Side-chain swaps in a nanobody designed against LolA

A loop methionine, touched by all three CDRs of the starting nanobody, marked the site on the target, the outer membrane lipoprotein carrier protein LolA of a Flavobacteriaceae bacterium. All structures and binding effects described here were computed, not measured.

Target sequence: MNNNKIKSVLALFFIAIMGFSQSDQRARNLLDQVSEVYASFETMSMTFAYQLDNATEGISQKEEGTILVANDKYKLTIMGIQQLFDGTSIYTIDDLNEEVIVQDESSLDNPLNPLDIFEFHKEGYLLQWDIAQRVSGRDIRYVKLIPTQAESQSKYLLLGIDTASKHLYKIIDLGINGTDTTFTVQEFVSNTPIEPKTFVFDEDKYANYYIDRF

Starting binder, numbered sequentially: QVQLVESGGGLVQAGGSLRLSCAASGSFSITYSSGWYRQAPGKERELVAAINYNGNTDYADSVKGRFTISRDNAKNTVYLQMNSLKPEDTAVYYCNFAVLNIIGVFLRARLYWGKGTPVTVSS

Backbone model:
């Protein structure tokens, strides 16, 4: 067997790997730690601020919301909308229109995963170590996630991580069409009991709404 | 995906009226805002009117008092009532919807555009 052929194959393999931008290992390690921390929680609750900006369209709006997560279930509340996932069905409750939309998770084009943001870094992104920021006595590290697919809706994401706790502080999404969003965690509590009925659609409460089932 | 279907454009005499409609269909979580833009030949696209989720409206100065934006949330439809039309209102009119898509615990903003409906105002 020709040893030059083996060495040439190995050299081409390393050149091919080096020919693609590689993710920063510090960024990958940090986000792996974040993913592990969030996977360890039985429950989570947070309040957040959501900022929507599009300078071309003159949009600059701030909203606040809450999210509860337990056992792959969630309840999101923002802008007079509630969305809850009971493990099988997704209920989008719109108080303004007095309407409920019910969808099976399996029928969606994009399956919902309540922890999906904490797994993004594992595939489909190039990771970069970005700036640090000190916020109210916390050391925040930003990691940039640059999509590798051409049809992405984002130029990149910035994830701000509290380096002591490994908790998410902020998500900044820079959209390809000039729409930018900023999600900022205001309060975070883990592993407090959440009543199971929290994620169950209350038929009696919404009996007078129009219910569209898909 | 969200699909936008525009209707109601056409040819009208100066001083006349038209009503544009834009119906949104498809999977999305929250409509944050919707509106109408226009583009005349050789000009940049400009805002005509917008309405946000809580009913607040915004109008270009050139159409205030003549145009009214409204919506029917049950139909996911936004309307533009255009009264007292002038030749300067001649343009292709585009609707848009700014929506928030829920991706797990993450909200992503998306902006969808219609294909446009031409409006011609003859003198």

Each round was compared with the baseline, the best design up to that point.

In round 1, much tighter binding was computed for Ile30Arg. In CDR1, arginine kept isoleucine's contacts with target Met79 and Ile81, adding contact with Leu96, a hydrogen bond to the Met79 backbone and a salt bridge to Asp94. Its long stem and charged tip seemed suited to a greasy patch with an acidic edge, although the pose also shifted. The swap was kept.

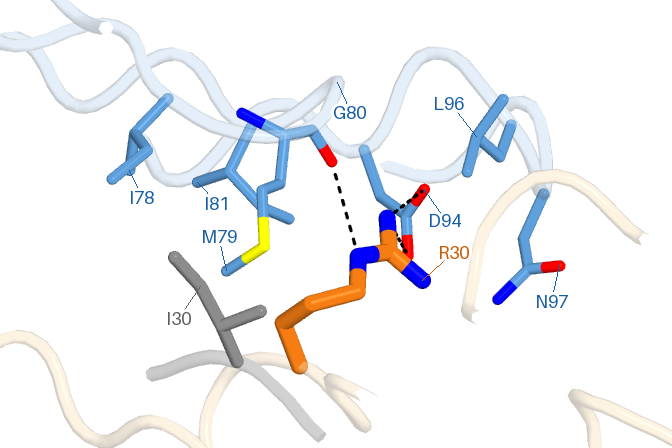
Ile30Arg beside target Met79, Ile81, Asp94 and Leu96, with the old side chain gray, the new one orange and target residues blue. Throughout, dashed lines are the polar contacts of just the one model drawn; some don't hold up in repeat predictions, and the text doesn't count them.

The Arg30Asn swap of round 2 sharply reduced predicted affinity. Asparagine lacks arginine's reach and charge, but the complex could not be modelled reliably, so no contacts were available to explain the loss.

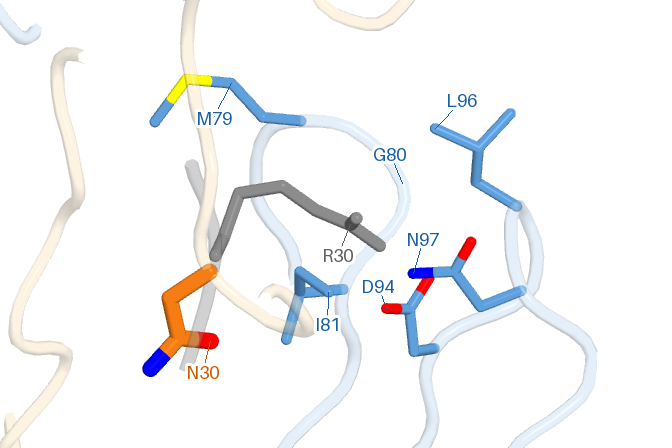
Arg30Asn near target Met79, Ile81 and Asp94.

For Tyr53Trp, in round 3, binding was expected to be stronger than the baseline's. Both CDR2 side chains hydrogen-bonded to target Glu63 and lay against Glu63, Met79 and Leu96, leaving the gain unexplained by contacts. Tryptophan was carried forward.

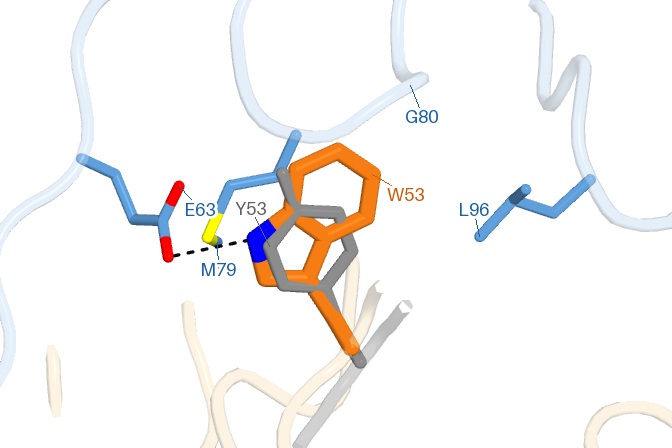
Tyr53Trp with target Glu63, Met79 and Leu96.

The predicted effect of Leu100His, in round 4, was much weaker binding. This CDR3 position still touched target Tyr50 and Met79 and gained hydrogen bonds to Tyr50 and Gln61, but binder Arg30 lost its hold on target Met79 and Ile81. A polar ring here apparently cost more nearby than its new bonds repaid.

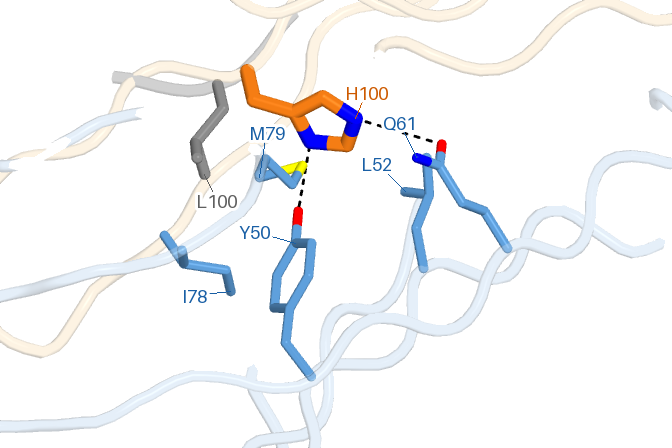
Leu100His among target Tyr50, Gln61 and Met79.

Relative to the baseline, Ser33Gly weakened the modelled interaction in round 5. The CDR1 serine had hydrogen-bonded to target Gln61, which glycine scarcely reached. Removing the side chain may also have loosened the loop.

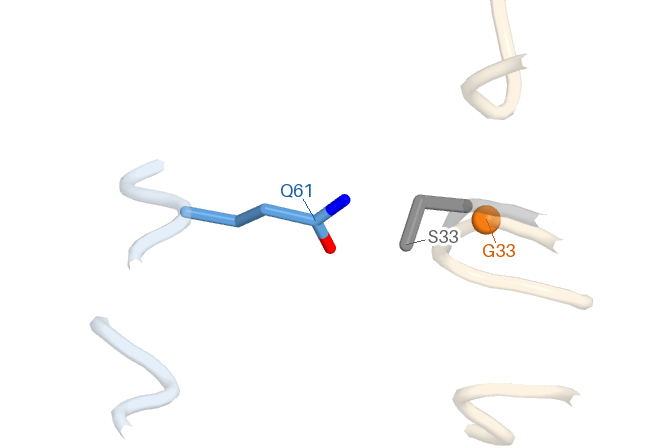
Ser33Gly beside target Gln61.

In round 6, Tyr32Leu left predicted binding essentially unmoved and was not kept. The CDR1 tyrosine had contacted target Tyr50, Leu52, Gln61, Glu63 and Met79; leucine only touched Met79 and bonded to Gln61 through its own backbone. The aromatic ring thus seemed dispensable.

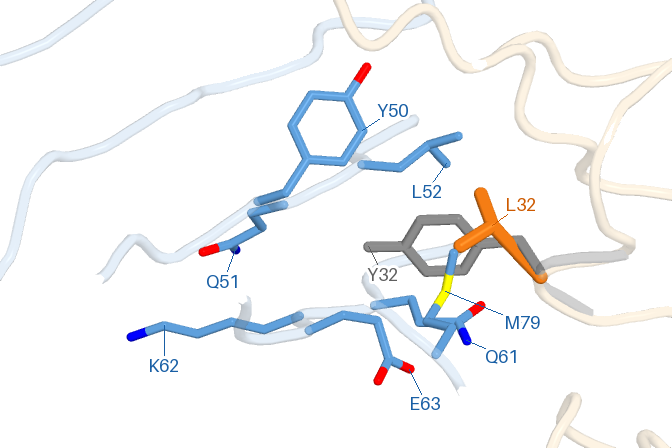
Tyr32Leu with target Tyr50, Gln61 and Met79.

For Tyr32Gln with Ala109Ser, in round 7, tighter binding was computed. Glutamine covered less surface than tyrosine, retaining target Gln61 and Met79. In CDR3, serine preserved alanine's backbone bond and contact with target Tyr50, adding a side-chain hydrogen bond to it and contact with Leu52. The hydroxyl plausibly helped, but this round could not apportion credit. Both swaps entered the baseline.

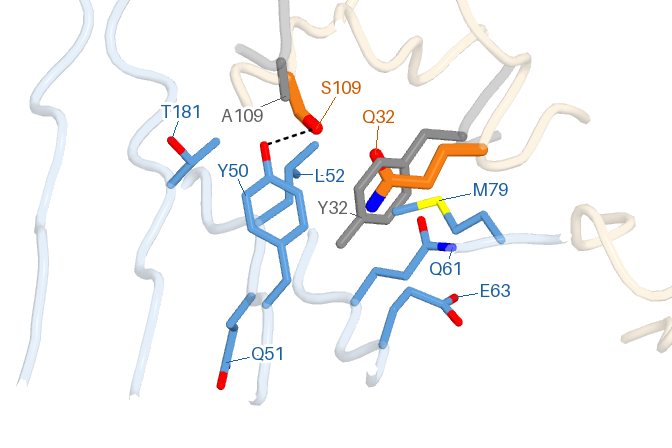
Tyr32Gln and Ala109Ser with target Tyr50, Leu52, Gln61 and Met79.

The Ser33Ile swap of round 8 was neutral for predicted affinity and was set aside. Nonpolar contact replaced the hydrogen bond to target Gln61. Together with the glycine result, this suggested that touching Gln61 mattered more than bonding to it.

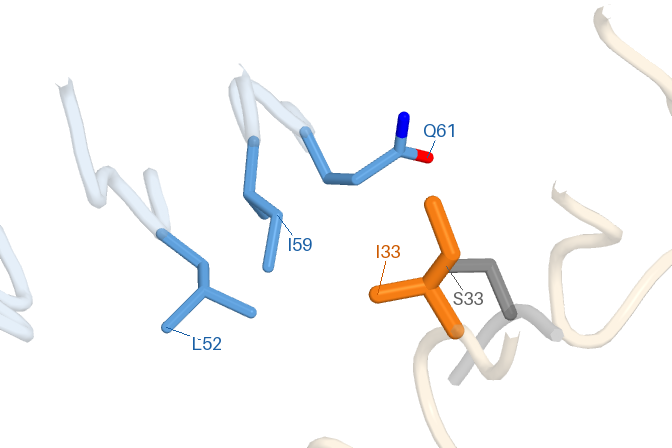
Ser33Ile near target Leu52, Ile59 and Gln61.

For Phe106Leu, in round 9, binding was expected to match the baseline's. Leucine kept this CDR3 position's contact with target Ile117 and added Phe120, so either hydrophobic shape seemed adequate. Phenylalanine stayed.

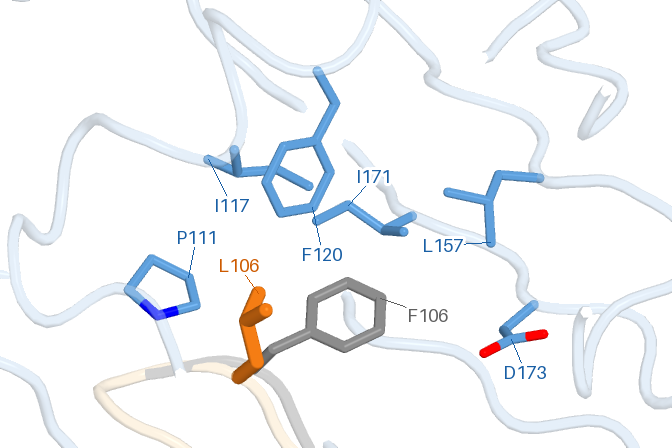
Phe106Leu beside target Ile117 and Phe120.

In round 10, the expected effect of Ser33Ile with Ser109Ala was far weaker binding. The swaps removed side-chain hydrogen bonds to target Gln61 and Tyr50, respectively. Because Ser33Ile alone had been neutral, the loss pointed to the binder's Ser109 hydroxyl, at least with isoleucine at position 33.

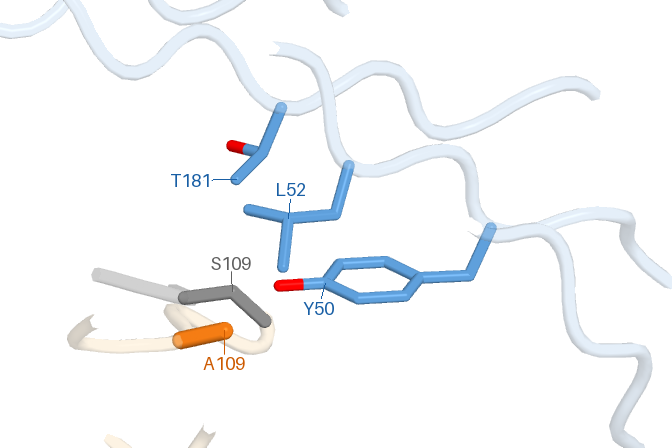
Ser109Ala with target Tyr50, Leu52 and Thr181.

Compared with the baseline, Arg108Pro made the modelled interaction weaker in round 11. The CDR3 arginine's salt bridge to target Asp173 gave way to glancing contact with Tyr50, Asp173 and Thr181. Either the lost charge or proline's constrained backbone could have been responsible.

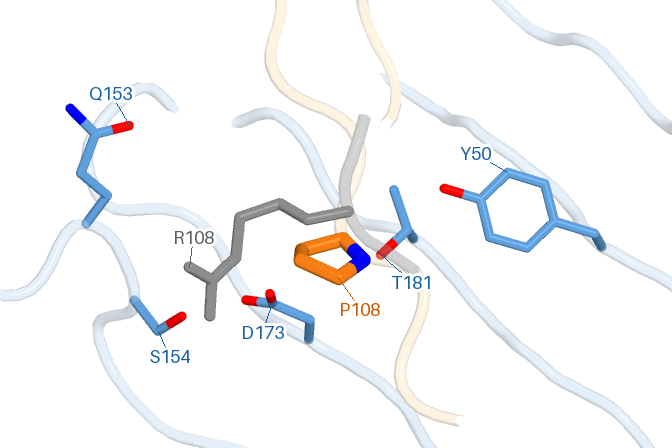
Arg108Pro near target Tyr50, Asp173 and Thr181.

In round 12, Gln32Ile with Ser33Ile pushed predicted binding upward. Both positions gave up hydrogen bonds to target Gln61 and rested against it, while binder Ile32 also kept target Met79 and reached Leu52. Since Ser33Ile alone had been neutral, better hydrophobic fit at position 32 probably supplied the gain, perhaps helped by its neighbor. Both were kept, although binder Arg108 lost its salt bridge.

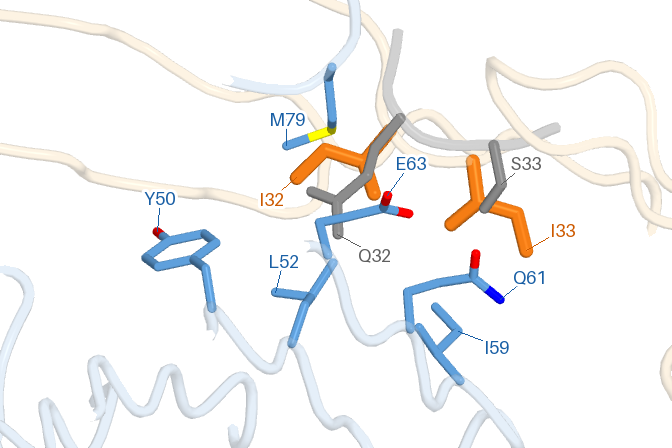
Gln32Ile and Ser33Ile with target Leu52, Gln61 and Met79.

In round 13, essentially unaltered binding was computed for Trp53Tyr. Tyrosine lost target Glu63 but stayed against Met79 and hydrogen-bonded to the backbone at Met79 and Gly80, possibly an even trade. Tryptophan remained, though its earlier advantage seemed to depend on context.

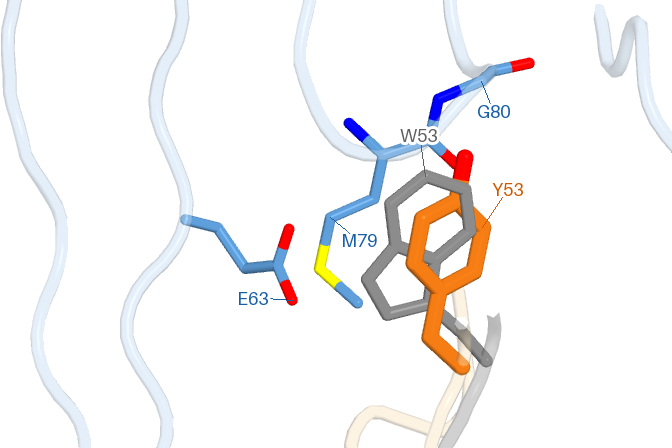
Trp53Tyr beside target Glu63, Met79 and Gly80.

The paired Arg30Lys and Leu107Val swaps of round 14 reduced predicted affinity. Lysine retained target Ile81 and the Asp94 salt bridge but lost Met79 and Leu96. In CDR3, the shorter valine retained target Tyr50 and Leu76 but lost Phe48 and Phe183. Either swap could have caused the decline.

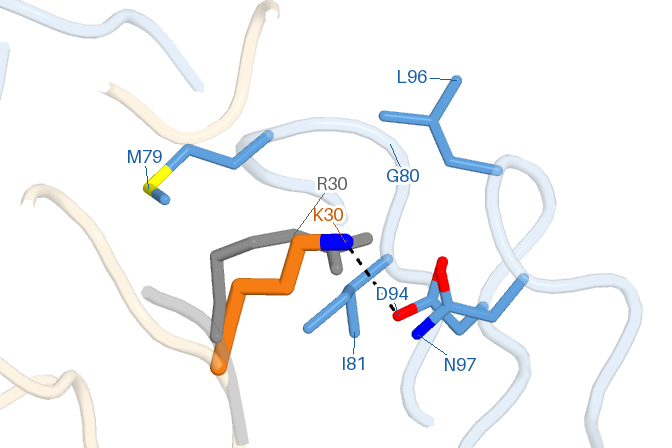
Arg30Lys with target Met79, Ile81, Asp94 and Leu96.

For Ser29Asn, in round 15, expected binding was on par with the baseline's. The CDR1 serine only grazed target Ile81, and asparagine merely brushed Ile81, Gln83 and Thr92, consistent with a peripheral position. Serine was retained.

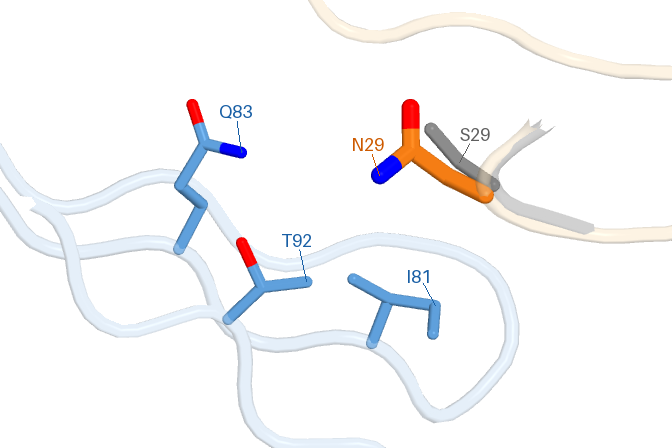
Ser29Asn near target Ile81, Gln83 and Thr92.

In round 16, Ile32Val was predicted to make binding neither stronger nor weaker. Valine preserved contact with target Leu52, Gln61 and Met79 and added Tyr50, suggesting that a smaller branched side chain sufficed. The baseline kept isoleucine.

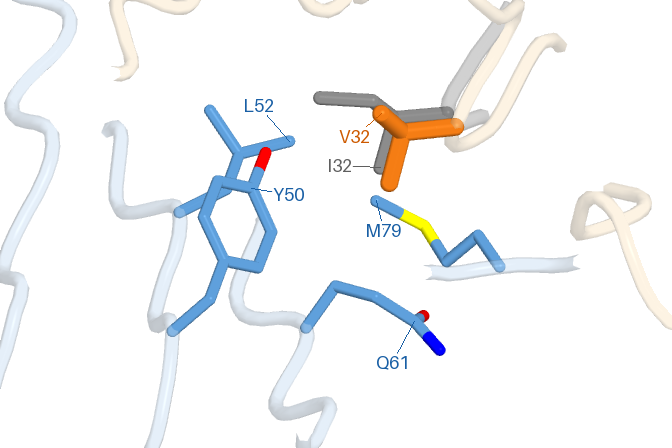
Ile32Val among target Tyr50, Leu52, Gln61 and Met79.

Relative to the baseline, Arg30Leu weakened the computed interaction in round 17. Leucine still met target Met79 and Ile81 but lost the backbone hydrogen bond, the Leu96 contact and the Asp94 salt bridge. Hydrophobic contact alone apparently could not replace arginine.

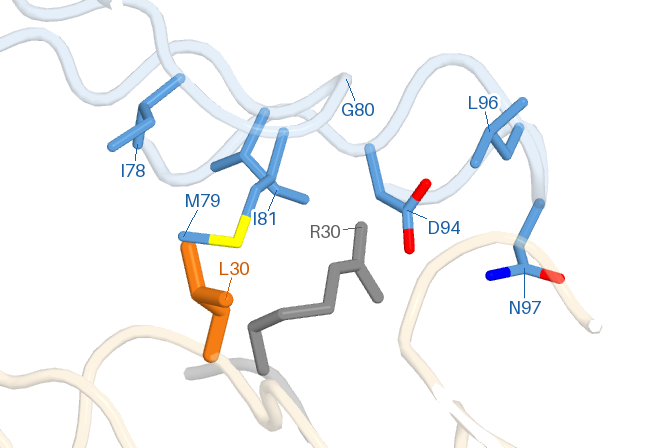
Arg30Leu beside target Met79, Ile81 and Asp94.

In round 18, Arg30Asn with Arg110Tyr drove predicted binding far downward. Asparagine kept target Met79, including the backbone bond, and Ile81, but missed Asp94 and Leu96. In CDR3, tyrosine hardly reached target Gln153, against which arginine had rested. The result echoed round 2, although the share due to Arg110Tyr was not isolated.

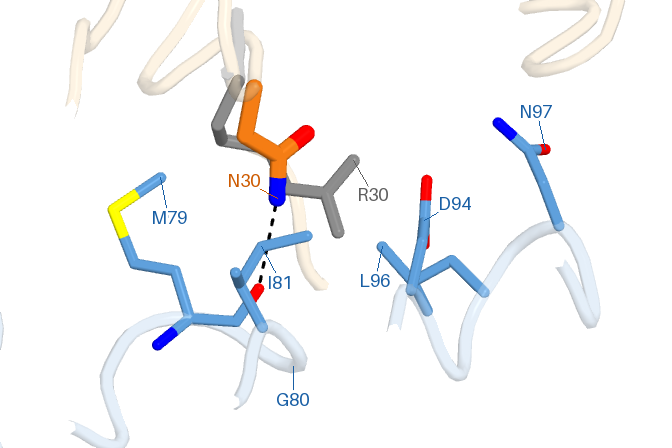
Arg30Asn with target Met79, Ile81, Asp94 and Leu96.

The best design overall came from round 12 and differed from the start by Ile30Arg, Tyr32Ile, Ser33Ile, Tyr53Trp and Ala109Ser. Its interface was modelled with confidence, and its predicted binding was far stronger than the starting binder's.

Final binder: QVQLVESGGGLVQAGGSLRLSCAASGSFSRTIISGWYRQAPGKERELVAAINWNGNTDYADSVKGRFTISRDNAKNTVYLQMNSLKPEDTAVYYCNFAVLNIIGVFLRSRLYWGKGTPVTVSS

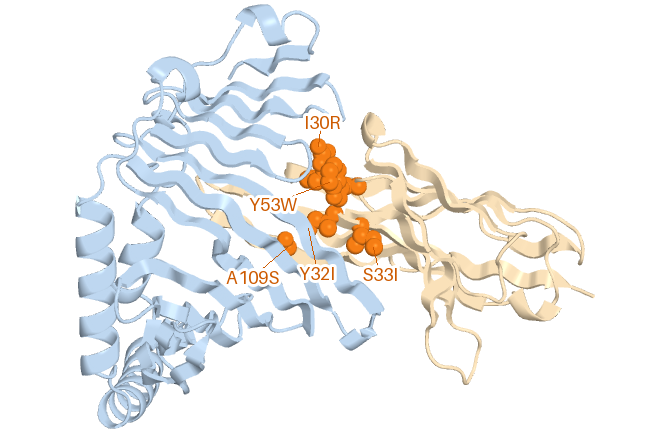
The final complex, with the target pale blue, the binder pale orange and side chains that differ from the start as orange spheres.

The predictions most clearly favored arginine at binder position 30, where it spanned target Met79, Ile81 and Leu96 and paired with Asp94. They also favored isoleucine or valine at binder position 32, alongside Ile33, to cover target Leu52, Gln61 and Met79, and a serine at binder position 109 to bond with target Tyr50. Binder position 53 accepted tryptophan or tyrosine in the final setting, and 106 had accepted phenylalanine or leucine. The binder's Leu100, Ile102, Val105 and Leu107 covered much of the remaining hydrophobic surface, though only Leu100 was varied alone. The predictions disfavored shorter, uncharged residues at binder position 30, histidine at 100, glycine at 33, proline at 108, and lysine at 30 combined with valine at 107. Overall, they favored close nonpolar contact, with polar groups placed where they found a partner without disturbing their neighbors.